# Minibinder edits at the N-terminal helix of an ester cyclase

## The target surface

The binder covers the N-terminal helix of an ester cyclase from Geodermatophilus, together with a few neighbouring residues. This surface mixes small, nonpolar side chains with charged ones of both signs.

Target sequence: MSEAVFRAHIEQIWNDQDPAGIERFIARTYRGHDPAEPETIVGVDGYKEHFRVLTTAFPDMRITIEETLGVADRVTARWFVEATHRGDFGGIPPTGVRVRVQGISVVRIASRQLVEEHGITDALGLMRQLGVVPGTVRPPSILV

Starting binder: GYLEELKVYFKVYKDATPEEIKALLKELYEDAVKEGKAEEFLKDFKEALKGAEGAELIKKIMGEVMKEVAAEQAAAQ

In silico complex, binder last:
Amino acid sequence: MSEAVFRAHIEQIWNDQDPAGIERFIARTYRGHDPAEPETIVGVDGYKEHFRVLTTAFPDMRITIEETLGVADRVTARWFVEATHRGDFGGIPPTGVRVRVQGISVVRIASRQLVEEHGITDALGLMRQLGVVPGTVRPPSILV
Amino acid sequence: GYLEELKVYFKVYKDATPEEIKALLKELYEDAVKEGKAEEFLKDFKEALKGAEGAELIKKIMGEVMKEVAAEQAAAQ
């Protein structure tokens, strides 16, 4: 169940860019966290704003889910986004660059809706591809 | 209703194995039964199945799911 809900919300909201999916799959109590995001995404309204920001910057974005693991009400997902930077993105004017950005999400599902999400998005990789951080910086591995 | 939600599930599961499809349908149907909405679910299932790729297989699997849930309910009584 949880894996199906996660896959369905990605497809309708992000890949089809159909905001009816937000009302369907996002709980009123939803909270989304990612260290790359300045603030917690709160509720349906917060999710809609998040959707607007990303689809403005990356109108052709498409998410591919590489794997999901579900246990009870929890889903872990590994994914990547392909997109072209064609709109304003947090004050970065459109660069025209095609990007590929990886991420991982851990999500709690209740009543066929996302209730809580903790994501890690490769924001450094994104900023390097957009040319706003030097591509020559190679930090040592911190893989644990 | 279940109609639009089922259309999304059928789209994302179009290449899934029969076992994956069965697990999905069983969980959905069990939830509908618990909520007293089994009739509504099956009506929407039949409608969503129109135009779905692999409709005959999905229909067969749903029949198996219904039998299993009915048997599980009888054993629990």
């Amino acid at each position: 169940m949880s894996e199906a809900v996660f896959r369905a919300h990605i497809e309708q909201i992000w890949n089809d860019q159909d905001p009816a999916g937000i009302e369907r799959f996002i709980a009123r109590t939803y909270r989304g966290h990612d260290p790359a995001e300045p603030e917690t995404i709160v509720g349906v309204d917060g999710y809609k704003e998040h959707f607007r920001v990303l689809t403005t910057a990356f109108p052709d974005m498409r998410i591919t889910i590489e794997e999901t693991l579900g246990v009870a009400d929890r889903v872990t997902a590994r994914w990547f986004v392909e997109a072209t930077h064609r709109g304003d993105f947090g004050g970065i004017p459109p660069t025209g660059v095609r990007v590929r950005v990886q991420g991982i999400s851990v999500v709690r599902i209740a009543s066929r809706q996302l209730v809580e999400e903790h994501g890690i998005t490769d924001a450094l990789g994104l900023m390097r591809q957009l040319g706003v951080v030097p591509g020559t910086v190679r930090p040592p591995s911190i893989l644990v | 209703g279940y109609l639009e939600e089922l259309k999304v599930y059928f789209k994302v599961y179009k290449d899934a194995t029969p076992e994956e499809i069965k697990a999905l349908l069983k969980e959905l149907y069990e939830d509908a039964v618990k909520e007293g909405k089994a009739e509504e679910f099956l009506k929407d299932f039949k409608e969503a199945l129109k135009g779905a790729e692999g409709a005959e297989l999905i229909k067969k699997i749903m029949g198996e799911v219904m039998k299993e849930v009915a048997a599980e309910q009888a054993a629990a009584q």

The 77-residue minibinder meets the target with its first and second helices. All structures and effects on binding described here come from computation, and none has been measured. Each mutant is built on and compared with the incumbent, the best design so far, and its edits are carried forward only if it takes that place.

## Contacts with target R24, M1 and R112

The first edit, E4->D, shortens a binder helix 1 glutamate that only grazes target R24. The mutant is predicted to bind more weakly. D4 forms a salt bridge with target R24, and binder L28 moves from target M1 to R112, but binder E5 loses touch with target F25. The new ion pair may be too little to pay for these changes, or for aspartate's lower helix propensity.

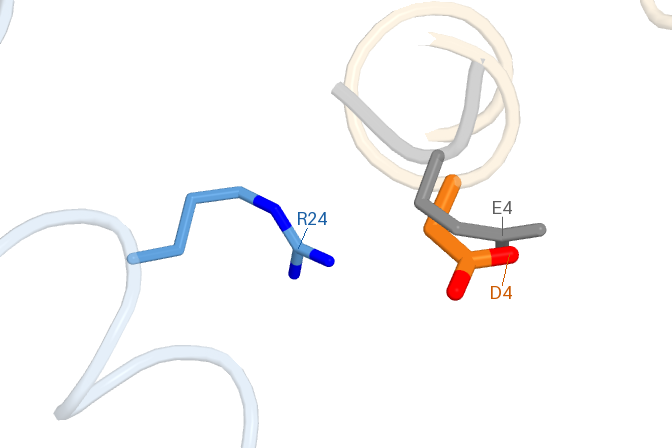
Binder edit E4->D beside target R24, with the old side chain in gray, the new one in orange and target residues in blue. These views use one predicted model apiece and draw its polar contacts as dashes; only those that persist from model to model count as bonds in the text.

In helix 2, L24->V/E27->D alters a leucine that brushes target A4 and a glutamate that rests on target M1 and hydrogen-bonds to its backbone. The modelled interface improves, and this mutant becomes the incumbent. V24 and D27 both lie against target M1 and R112, and D27 forms a salt bridge with the arginine. Binder V8 and Y9 now reach target F25, with Y9 trading target A4 for V5. The shorter side chains may let the helices settle differently, though neither edit can be credited alone.

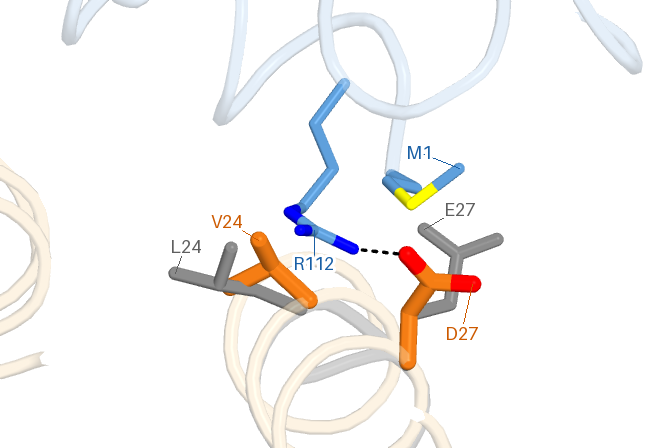
Edits L24->V/E27->D near target M1 and R112, with the old binder laid onto the new pose.

## The charged margins and the target's N-terminus

Binder K11, in helix 1, lies along target E11 and forms salt bridges with target E11 and D16. With K11->T, computed binding goes down. Threonine still touches target E11, but it is short and neutral, and the loss of charge pairing is the likely cost.

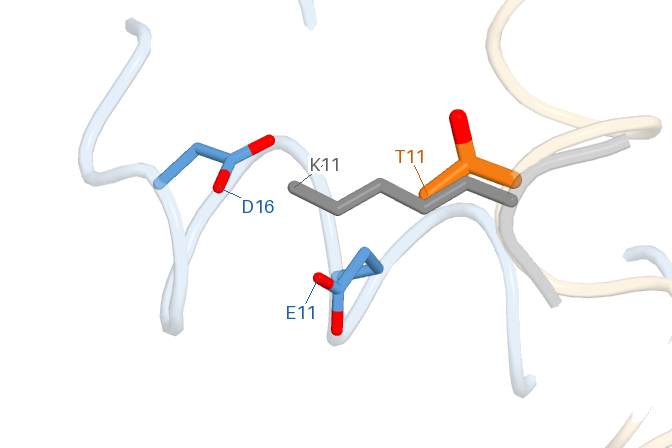
Edit K11->T with target E11 and D16.

L28->R replaces a helix 2 leucine that sits against target R112. This mutant underperforms in silico by a wide margin. R28 keeps the contact but brings positive charge up to the target arginine, and binder D27 no longer packs against that residue. Repulsion is the probable cause.

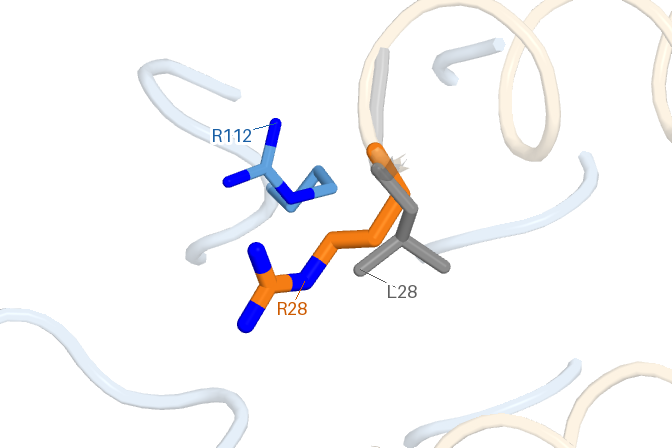
Edit L28->R beside target R112.

Binder E20, in helix 2, hydrogen-bonds to the backbone of target M1, S2, E3 and A4, and touches the side of M1 and the like-charged E3. E20->D leaves predicted binding about the same, so the incumbent stays. D20 retains the bonds to target M1, S2 and A4. The start of a helix exposes backbone NH groups and a partial positive charge, which either acid can presumably cap.

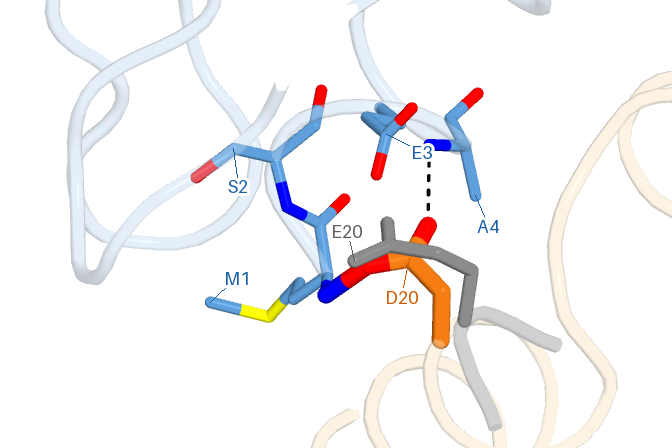
Edit E20->D with target M1, S2, E3 and A4.

E5->K reverses the charge of a binder helix 1 residue that leans on target R24 and forms a salt bridge with target R112. Computed binding falls steeply. The mutant cannot be placed reliably on the target, so its contacts are unknown, but a lysine between these arginines would be expected to turn attraction into repulsion.

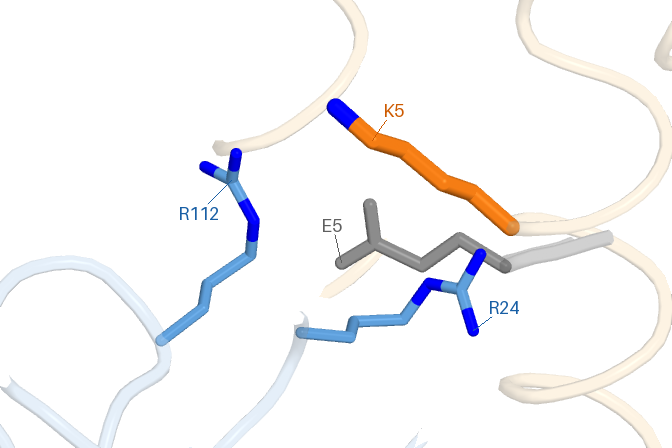
Edit E5->K near target R24 and R112, with the mutant laid onto the earlier design's pose.

## Along the target's first helix

V12->N/E20->D combines an edit to the capping glutamate with one to a binder helix 1 valine that nestles against target R7, A8 and E11. The modelled interface deteriorates severely. N12 keeps target R7 and E11 but loses A8, while D20 bonds only to the backbone of target M1 and A4. Since E20->D alone makes little difference, the asparagine is the likelier culprit: a polar amide is a poor match for alanine and the aliphatic stems of its neighbours.

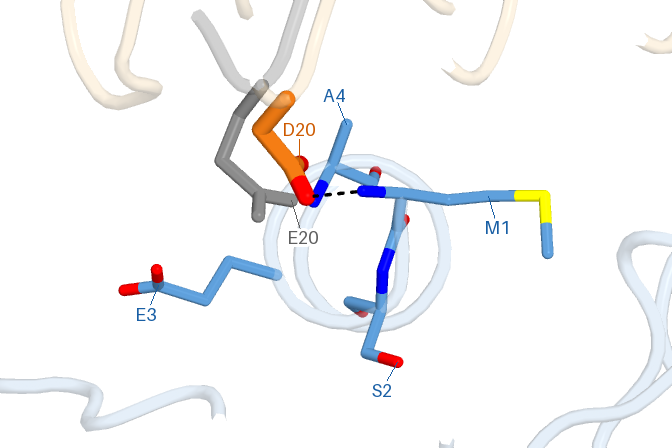
The E20->D edit of this mutant, with target M1, S2, E3 and A4.

In helix 2, I21->M/V24->M changes an isoleucine that skims target A4 and the valine that touches target M1 and R112. Predicted binding weakens. M21 finds no lasting partner, and M24 makes only a faint contact with target A4. Binder V8 and Y9 leave target F25, as Y9 and Y13 return to target A4. This resembles the starting arrangement, suggesting that a long side chain at position 24 disfavours the newer fit, although the edits are not separated.

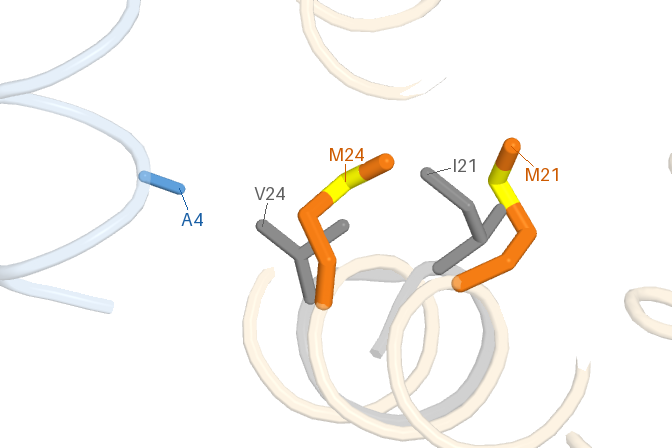
Edits I21->M/V24->M near target A4, with the old binder laid onto the new pose.

## Helix 1 across the target face

E5->R again edits the binder glutamate that touches target R24 and pairs with target R112. The mutant is predicted to bind far more weakly. As with lysine, no trustworthy placement emerges. The shared result points to positive charge, more than any particular shape, as the problem.

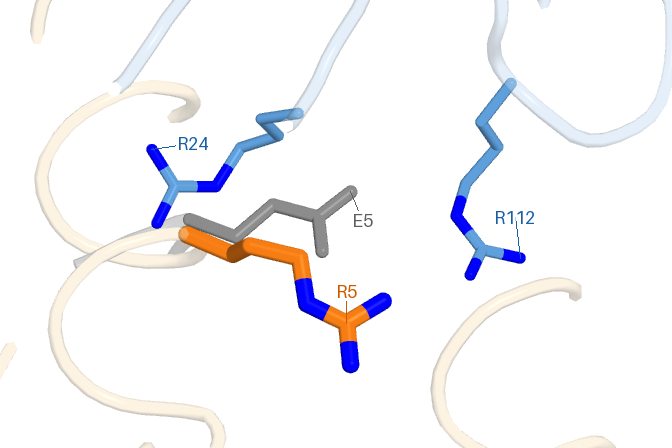
Edit E5->R near target R24 and R112, with the mutant laid onto the earlier design's pose.

Binder Y9 spreads its ring over target V5, A8 and F25. After Y9->G, computed binding drops sharply. The model no longer settles on a dependable arrangement of the complex. Glycine leaves this nonpolar patch uncovered and also tends to loosen helices, and either effect could contribute.

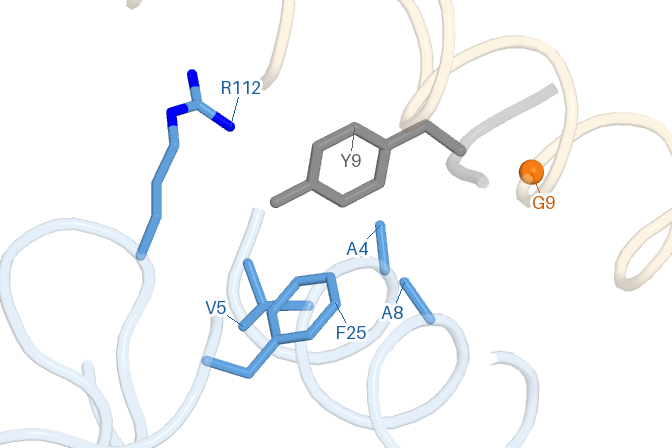
Edit Y9->G with target A4, V5, A8, F25 and R112.

K11->Y puts an aromatic ring in place of the binder lysine that pairs with target E11 and D16. In silico, the mutant underperforms badly. Y11 touches and hydrogen-bonds to target E11, but the salt bridges are gone. Binder Y9 also loses target F25, and binder E20 loses target M1. Both neutral replacements thus suggest that charge matters here, and the bulky ring may additionally disturb distant contacts.

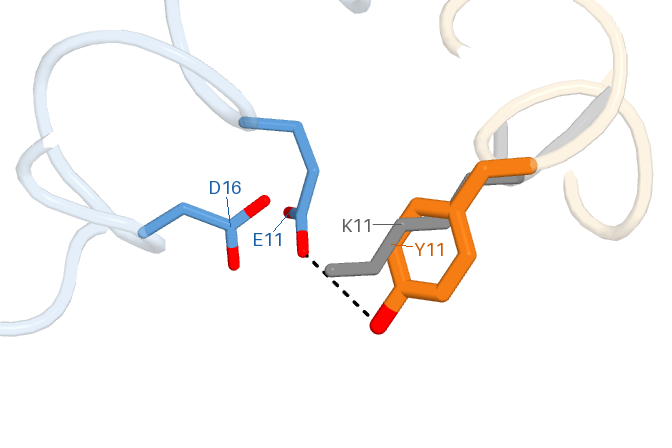
Edit K11->Y with target E11 and D16.

## Helix 2 between target M1 and R112

D27->Q edits the binder aspartate that contacts target M1 and forms a salt bridge with target R112. The modelled interface deteriorates. Q27 keeps only target M1, and binder Y9 slides from target V5 and F25 toward M1 and A4. The starting glutamate also made no salt bridge here, so a short acid seems best placed to hold the arginine.

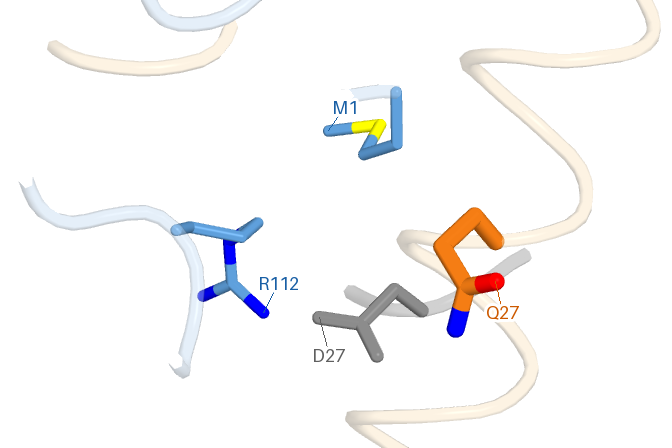
Edit D27->Q with target M1 and R112.

E20->Y/I21->D replaces both the glutamate that caps the target's helix and the adjacent binder isoleucine, which lightly touches target A4. Computed binding goes down a long way. Y20 has no persistent contact, D21 hardly reaches target M1, and binder D15 lets go of target R7. Loss of the cap is a plausible reason, but a charge at the formerly nonpolar position 21 could also be responsible.

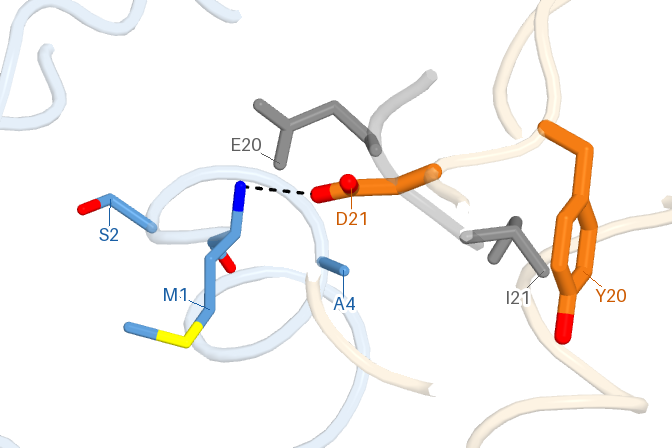
Edits E20->Y/I21->D near target M1, S2 and A4, with the old binder laid onto the new pose.

E20->W/A23->T alters the same glutamate along with a binder alanine that rests on target M1. The pair is predicted to bind more weakly. T23 preserves the alanine's contact, while W20 lies on target A4 without the backbone hydrogen bonds. Ring packing may be an inadequate substitute for capping, though the threonine's share of the effect is unknown.

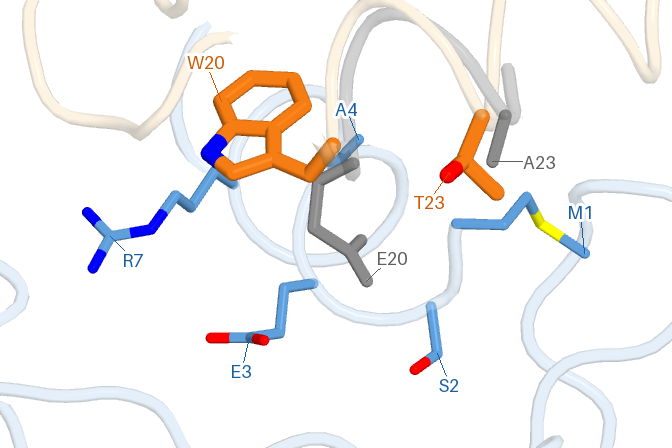
Edits E20->W/A23->T with target M1, S2, E3, A4 and R7.

Further along helix 2, binder D31 forms a salt bridge with target R112. With D31->L, the modelled interface deteriorates greatly. L31 touches the arginine but cannot pair with its charge, and the binder shifts: V8 and Y9 come off target F25, while Y9 and Y13 move onto target A4. The salt bridge probably helps to position the whole binder.

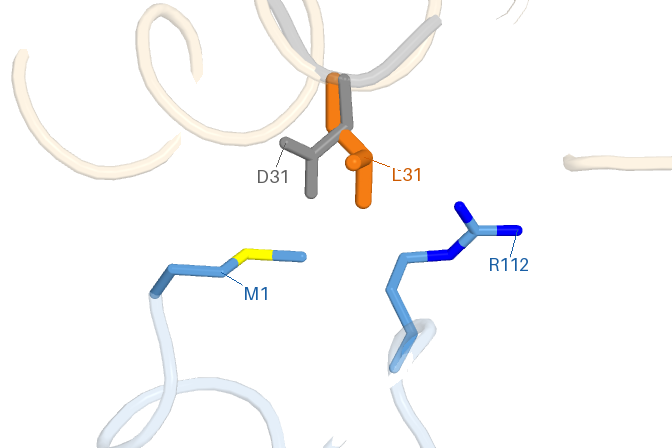
Edit D31->L near target M1 and R112, with the old binder laid onto the new pose.

## The turn between the helices

D15->E lengthens an acid at the end of binder helix 1 that touches target R7 and makes a backbone hydrogen bond with it. Computed binding is essentially unchanged, and the edit is not kept. E15 makes the same contacts, as might be expected when the charge is conserved and the hydrogen bond involves the main chain.

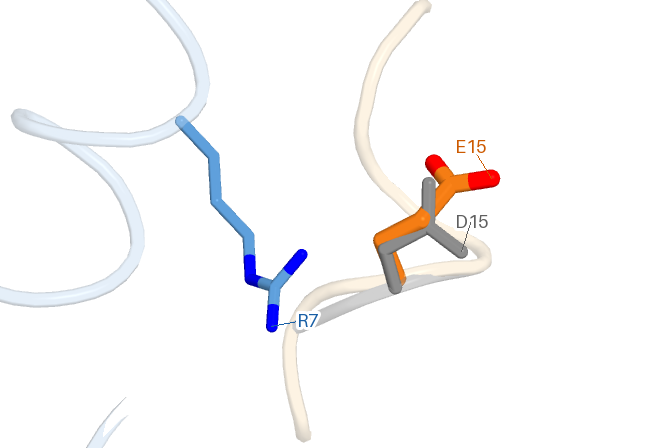
Edit D15->E beside target R7.

In the binder's loop, A16->V enlarges an alanine that has only glancing contact with target A4 and R7. The mutant is predicted to bind more tightly and takes over as the incumbent. V16 packs against target E3 and A4, and its added methyl groups probably fill space that alanine leaves open.

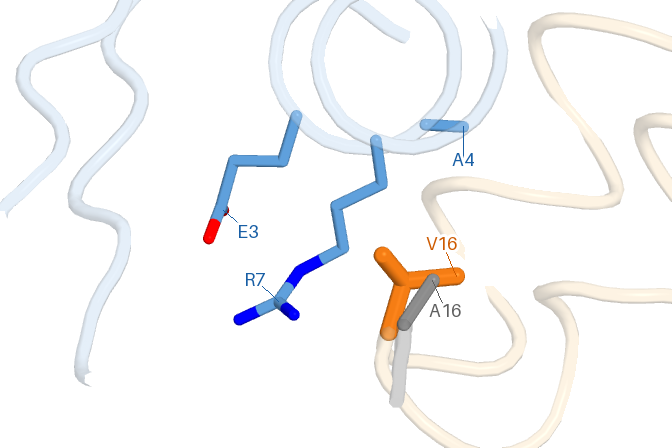
Edit A16->V with target E3, A4 and R7.

Y13->F removes the hydroxyl from a binder helix 1 tyrosine that now has no stable contact with the target. This mutant outperforms the incumbent in silico and replaces it. F13 makes no stable contact either, and the hydrogen bonds from binder D15 to target R7 and from binder E20 to target S2 disappear. The contacts do not explain the gain, which might arise from packing within the binder.

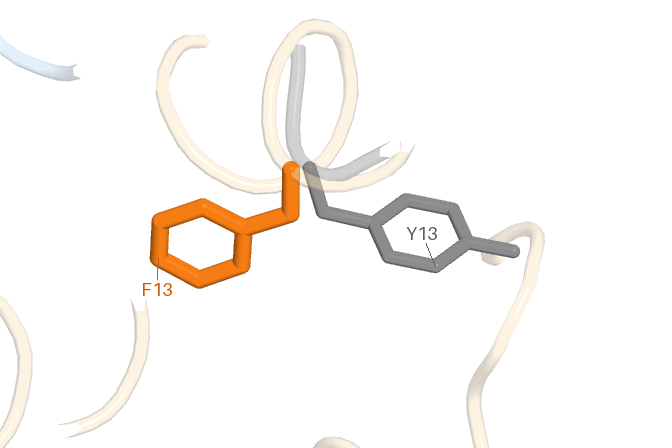
Edit Y13->F, with no target residue close enough to be drawn.

## What the target asks of a binder

The best design carries Y13->F/A16->V/L24->V/E27->D. It is predicted to bind far more tightly than the starting design, and its interface is modelled with confidence.

Final binder: GYLEELKVYFKVFKDVTPEEIKAVLKDLYEDAVKEGKAEEFLKDFKEALKGAEGAELIKKIMGEVMKEVAAEQAAAQ

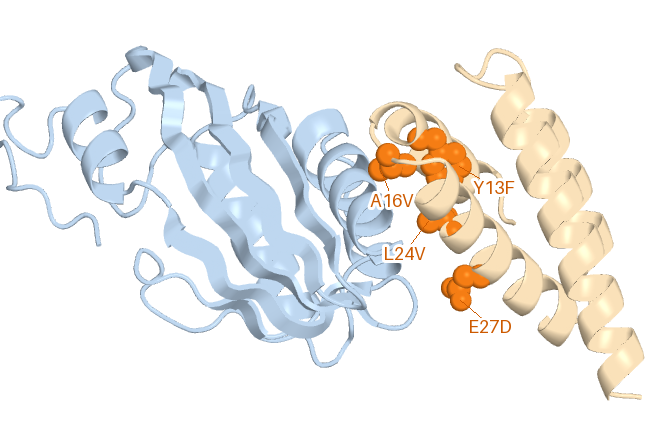
The whole final complex, with the target in pale blue, the binder in pale orange and the side chains that differ from the start as orange spheres.

The predictions favor a nonpolar centre bordered by matched charges. On helix 1, binder V8, Y9 and V12 surround target A8, with V8 and Y9 extending to target F25. Position 9 appears to need a substantial side chain and position 12 a nonpolar one. Valine at binder position 16 adds packing on target E3 and A4, and phenylalanine is preferred to tyrosine at 13, for reasons the interface does not reveal.

Around target R112, the models favor acids at binder positions 5, 27 and 31, with aspartate at 27 alongside a compact valine at 24, and leucine at 28. Binder position 11 is best served by lysine, facing target E11 and D16. At position 20, either acid can cap the target's N-terminal helix.

The predictions argue against positive charge at binder positions 5 and 28, neutral replacements at 11, 27 and 31, and glycine at 9. With less certainty, since these edits come in pairs, they also disfavor a polar residue at 12, aromatic rings at 20 and a long side chain at 24.